# Editing a nanobody against a Dietzia protein

The target is an endonuclease domain-containing protein from an unclassified Dietzia, or possibly one domain of it.

Target sequence: IATGWLAADAHGHPFPPRDYPDEFAAGSTRVRRPGMIGRQYTIPREHVCHLTGTAGAGLAASPAWALFDIARRGDLTDAVCALDAGPSIGVDPERDVRPLAMTPRRIPGKRQVLAALDLCDIGAQSPWETRTRLFLMNHGLTGFETQVPVPGLPYHLDLGRRDLKVGVEYDGEYHRDPAQHAKDLTRWNRLRRAGWLVYPLTTTMVTRDAQATAADIRAGVRERGG

Starting nanobody: QVQLQESGGGSVQPGGSLTLSCAASGYTFIIVKMGWFRQAPGKENEGVAAITIVKGRTTYADSVKGRFTISRDNAKDTVYLRMNSLKPEDTAIYYCASEYYDTDTTEGYDYWGQGTQVTVSS

Every interface here is model-generated, and every effect on binding is predicted from those structures rather than measured.

Step 1. Together, the binder swaps Arg57Tyr, Thr103Tyr and Thr106Asp help predicted binding. Position 57 gives up a salt bridge to the target's Glu94, but now rests against target Arg98 without a like charge. Tyr103 reaches beyond the target's Asn138 to its Thr77, Arg131, Leu134 and Phe135, while Asp106 lands beside another acid, target Asp75. The pose also shifts, and no single swap can take the credit. This design becomes the template, the running best on which further swaps are made.

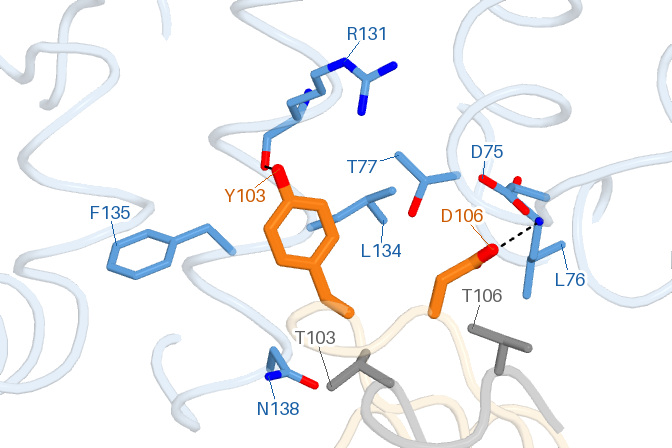
Thr103Tyr and Thr106Asp near target Asp75, Leu134 and Asn138, with old side chains gray, new ones orange and target residues blue. Throughout, dashed lines are the polar contacts of just the one model drawn; some don't hold up in repeat predictions, and the text doesn't count them.

Step 2. Val32Ile and Tyr103Asn leave the binder's predicted hold far looser than the template's. Val32 touches the target's Ala115 in the template, and Tyr103 covers a broad patch that a small, polar asparagine may fill poorly. The variant cannot be placed reliably, so its contacts offer no explanation. The template stays.

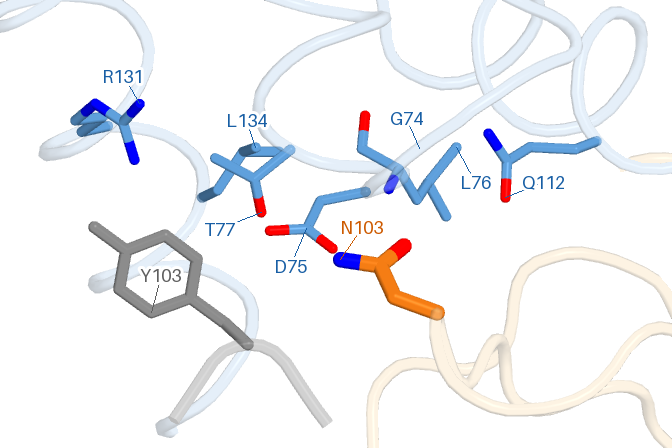
Tyr103Asn, laid onto the template's pose, near target Thr77, Arg131 and Leu134.

Step 3. With Thr52Ser and Tyr101Phe, the nanobody is expected to bind much like the template. Both positions keep their neighbors, the target's Asp118 and Leu76 respectively, but lose hydrogen bonds to its Asp118 and Thr77. New links may compensate, including a salt bridge from binder Lys33 to target Asp118. Neither swap is kept.

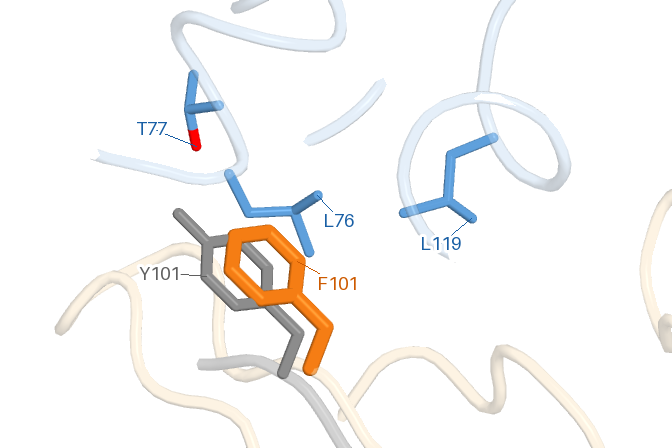
Tyr101Phe beside target Leu76, Thr77 and Leu119.

Step 4. The thing to know about Val32Ile and Gly108Leu is that they strengthen the modelled interaction. The longer Ile32 extends from the target's Ala115 to its Asp118 and Leu119. Leu108 meets target Leu76, Gln112 and Ala115, where glycine has no lasting contact. The extra buried nonpolar surface plausibly outweighs the hydrogen bonds that binder Thr52 and Val54 lose to target Asp118. Both swaps join the template. Since Ile32 is tolerated here, Asn103 looks the likelier problem in step 2.

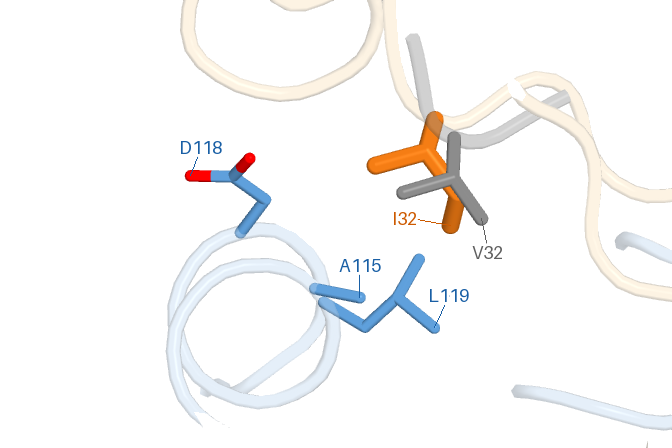
Val32Ile beside target Ala115, Asp118 and Leu119.

Step 5. Basically, Ile32Gln and Asp106Ser push predicted binding sharply downward. Glutamine brings a polar amide to a spot against the target's Ala115 and Leu119, and serine replaces a residue that hydrogen-bonds to the backbone of target Leu76. Either could be costly, but no dependable pose emerges to show which. Both are dropped.

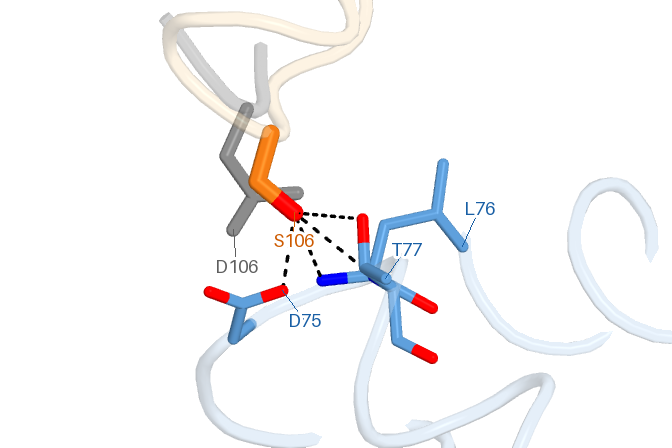
Asp106Ser near target Asp75, Leu76 and Thr77.

Step 6. On this prediction, Ile30Val and Tyr103Ile would make binding about the same. Val30 trades the target's Leu134 for its Leu119, staying against its Met137 and Asn138. Ile103 loses target Arg131 and Phe135 but keeps Leu134 and Asn138. Smaller nonpolar side chains seem adequate here, though the template is unchanged.

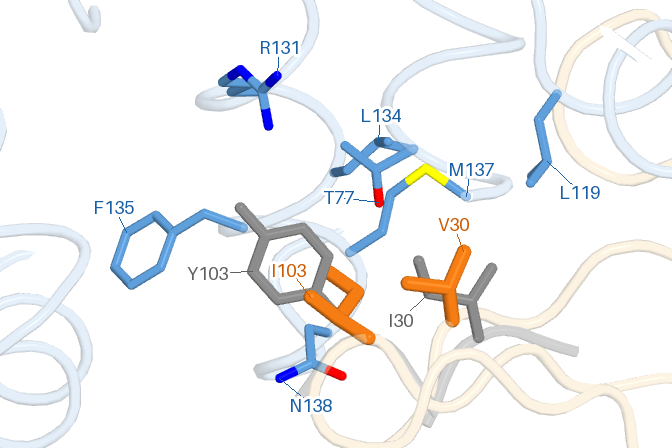
Ile30Val and Tyr103Ile among target Leu119, Leu134, Met137 and Asn138.

Step 7. The Lys55Pro and Asp104Glu changes badly hurt predicted binding. In the template, Lys55 forms a salt bridge with the target's Glu94 and hydrogen-bonds to its backbone at Leu117 and Cys120, whereas Asp104 only grazes target Asn138. Proline removes the charge and constrains the loop, making it the likelier cause, although the variant has no trustworthy pose. Neither swap is kept.

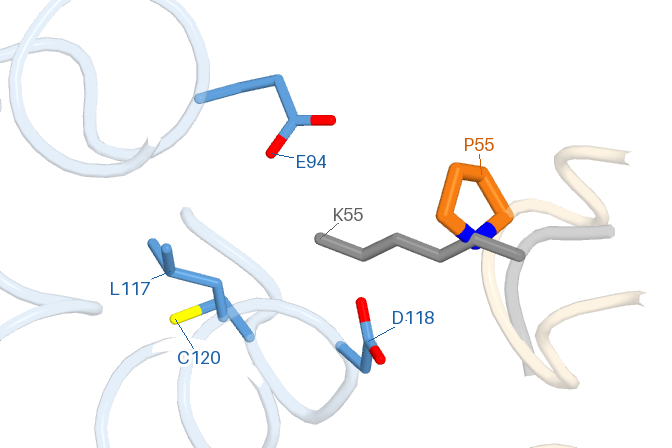
Lys55Pro near target Glu94, Leu117 and Cys120.

Step 8. Thr52Arg and Tyr57Gln leave the computed hold looser than the template's. Arg52 adds salt bridges to the target's Glu94 and Asp118, but sits close to its positive Arg98. Gln57 loses the tyrosine's contacts with target Glu94 and Arg98. Repulsion and lost packing may outweigh the new bridges, and the template stands.

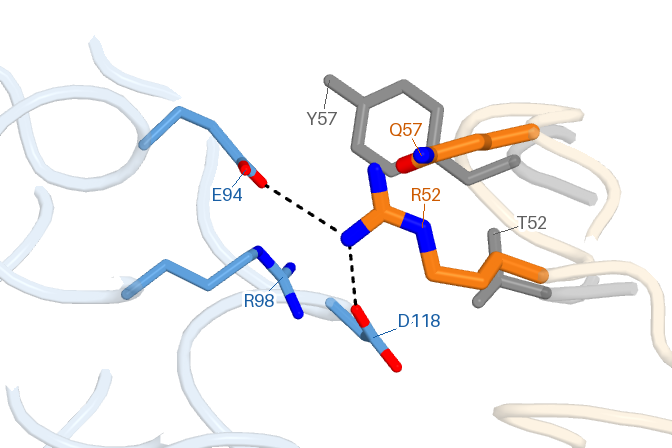
Thr52Arg and Tyr57Gln beside target Glu94, Arg98 and Asp118.

Step 9. As for Tyr57Phe with Tyr103Arg, this binder is predicted to bind more loosely. Phe57 keeps the target's Glu94 but leaves its Arg98. Arg103 touches only target Asn138, giving up Arg131, Leu134 and Phe135. A positive charge may suit that largely nonpolar patch poorly, especially with an arginine already there. Both swaps are discarded.

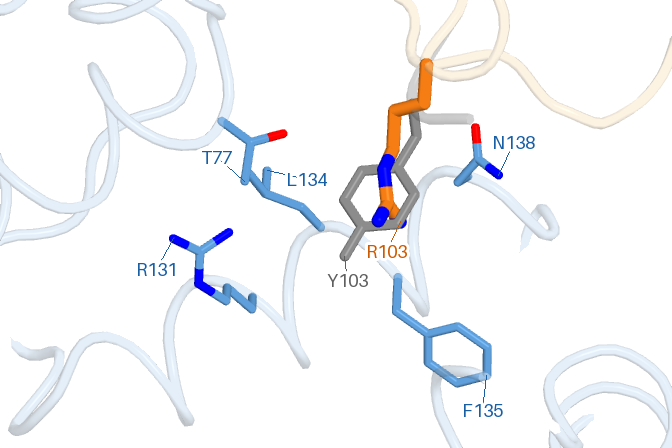
Tyr103Arg near target Arg131, Leu134, Phe135 and Asn138.

Step 10. What matters about Phe29Met and Tyr57Phe is that they leave the predicted interaction essentially alone. Position 29 loses its backbone hydrogen bonds to the target's Asn138, while binder Tyr103 gains one. Phe57 now only brushes target Glu94 and Arg98. Its apparent harmlessness points toward Arg103 as the trouble in step 9. The template stays.

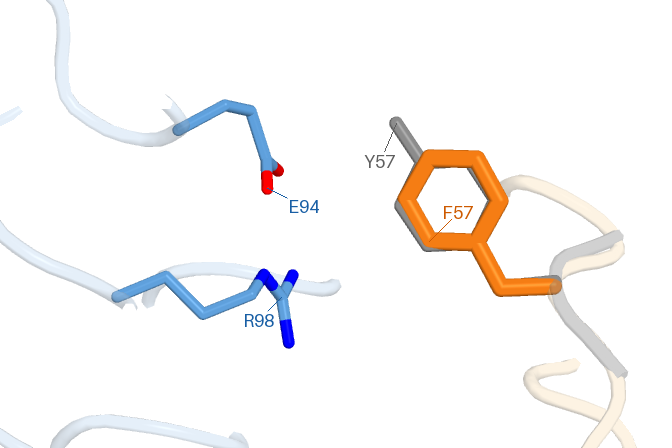
Tyr57Phe beside target Glu94 and Arg98.

Step 11. Put simply, Ile32Phe and Asp104Lys push expected binding far downward. A phenyl ring may be too bulky for the isoleucine's place against target Ala115, Asp118 and Leu119, while Lys104 reverses a charge at the edge of the interface. Without a reliable pose, the cause remains open. Neither is carried forward.

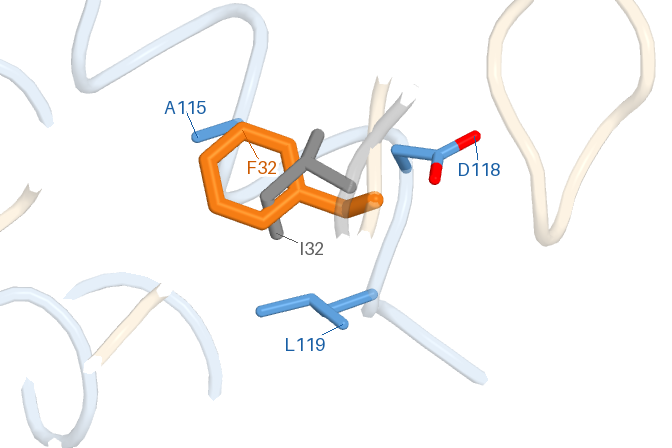
Ile32Phe near target Ala115, Asp118 and Leu119.

Step 12. On this prediction, Tyr103Thr and Asp106Arg would make binding stronger. Arg106 turns a like-charge encounter with the target's Asp75 into a salt bridge. Position 103 returns to its original threonine, surrendering the ring's broad contact but hydrogen-bonding to target Asn138. The charge reversal is a plausible driver, though it is not tested alone. Both swaps enter the template.

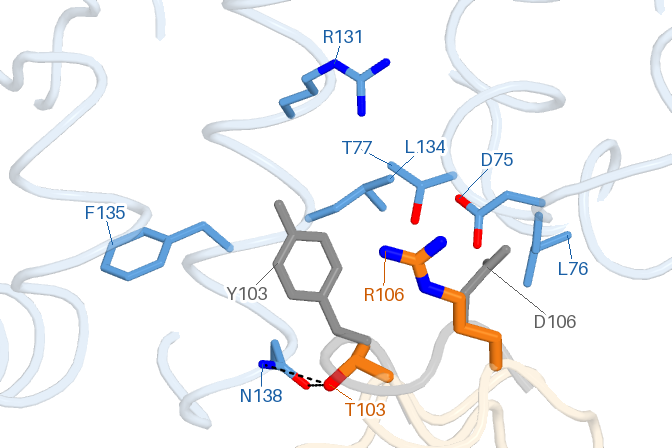
Tyr103Thr and Asp106Arg near target Asp75, Leu134 and Asn138.

Step 13. The Val54Asn and Thr103Ser changes hurt modelled binding. Asn54 leaves the valine's nonpolar partners, target Leu119 and Met137, to hydrogen-bond with target Asp118. Ser103 keeps the hydrogen bond to target Asn138 but no longer nestles against it. The added polar links apparently do not repay the lost packing, and the template is retained.

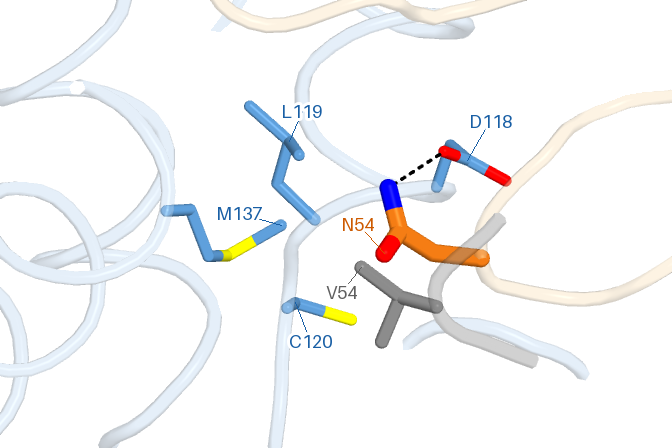
Val54Asn among target Asp118, Leu119 and Met137.

Step 14. Ile30Tyr and Thr103Gly leave the predicted grip much looser than the template's. Of the isoleucine's target partners, Leu119, Leu134, Met137 and Asn138, Tyr30 keeps only Leu134 and reaches instead to target Thr77. Gly103 lets go of target Asn138, the pose moves, and binder Thr28 and Phe29 lose their backbone hydrogen bonds to that same residue. Both swaps may contribute, and neither is kept.

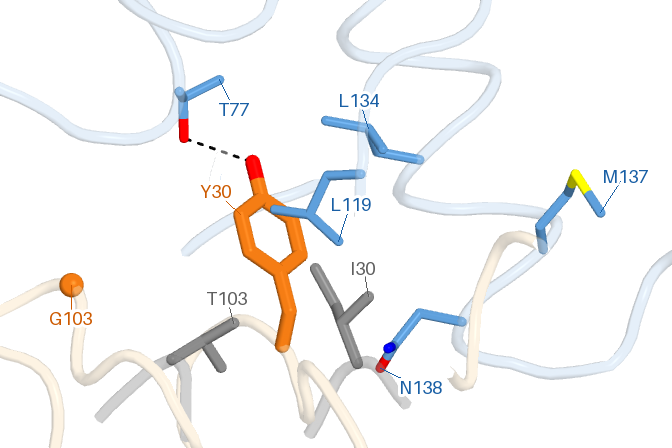
Ile30Tyr and Thr103Gly near target Thr77, Leu134 and Asn138.

Step 15. With Thr28His and Lys55Tyr, the nanobody is expected to bind far more loosely. His28 preserves the backbone hydrogen bond to the target's Asn138. Tyr55 stays by target Cys120, but loses the salt bridge to target Glu94 and the bond to Leu117 as the pose shifts. As in step 7, losing the lysine looks costly. The template stands.

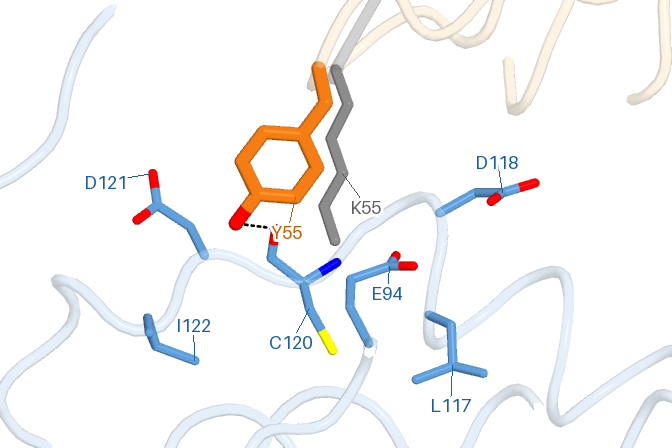
Lys55Tyr near target Glu94, Leu117 and Cys120.

Step 16. The thing to know about Tyr27His and Ile30Tyr is that they greatly weaken the computed interaction. Position 27 goes from skimming the target's Asn138 to touching its His139, and Tyr30 loses only target Met137. These modest changes do not explain so large a drop, though steps 14 and 16 together suggest that tyrosine is too big for position 30. Both swaps are dropped.

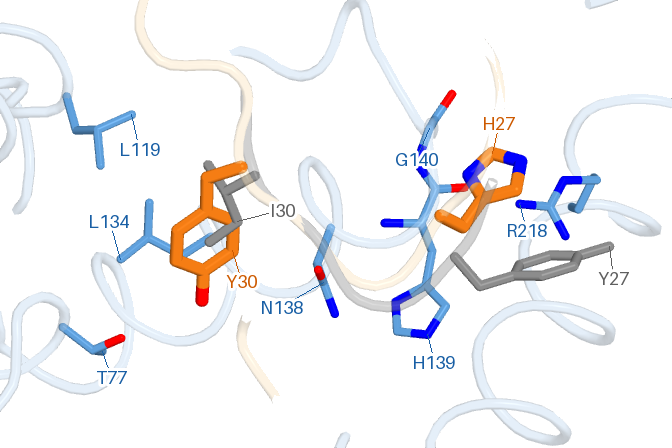
Ile30Tyr and Tyr27His near target Leu119, Leu134, Asn138 and His139.

The best design is the template from step 12, which carries Val32Ile, Arg57Tyr, Thr106Arg and Gly108Leu relative to the start. It is predicted to bind far better than the starting nanobody, with a confidently modelled interface.

Final sequence: QVQLQESGGGSVQPGGSLTLSCAASGYTFIIIKMGWFRQAPGKENEGVAAITIVKGYTTYADSVKGRFTISRDNAKDTVYLRMNSLKPEDTAIYYCASEYYDTDTRELYDYWGQGTQVTVSS

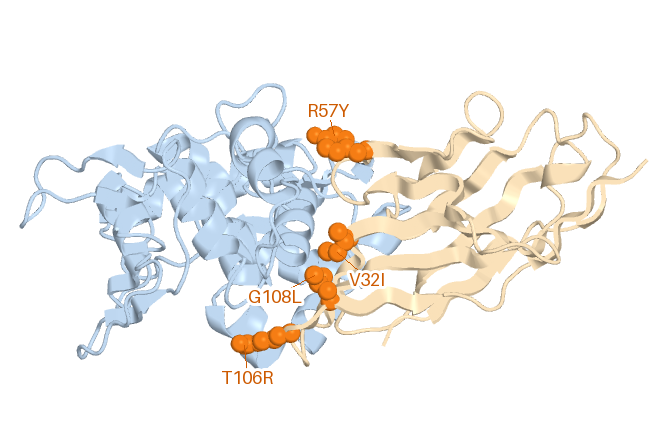
The final complex, with the target pale blue, the binder pale orange and side chains that differ from the start as orange spheres.

For this target, the predictions favor a nonpolar core of moderate bulk. Binder Ile30, Ile32 and Val54 surround the target's Leu119 and reach its Ala115, Leu134 and Met137. Binder Leu108, Tyr101 and Tyr57 add packing at target Gln112, Leu76 and Glu94, respectively. The target's Asn138 takes hydrogen bonds from the binder's backbone at 28 and 29 and from Thr103, a position where tyrosine or isoleucine also appears workable.

Around that core, the predictions favor matched charges: binder Lys55 with target Glu94, binder Arg106 with target Asp75, and binder Glu99 and Asp110 with target Arg111. Because the swaps come in groups, what to avoid is an inference. The likeliest liabilities in the binder are aromatic bulk at 30 or 32, polar amides at 32, 54, 57 or 103, arginine at 103, and the loss of Lys55.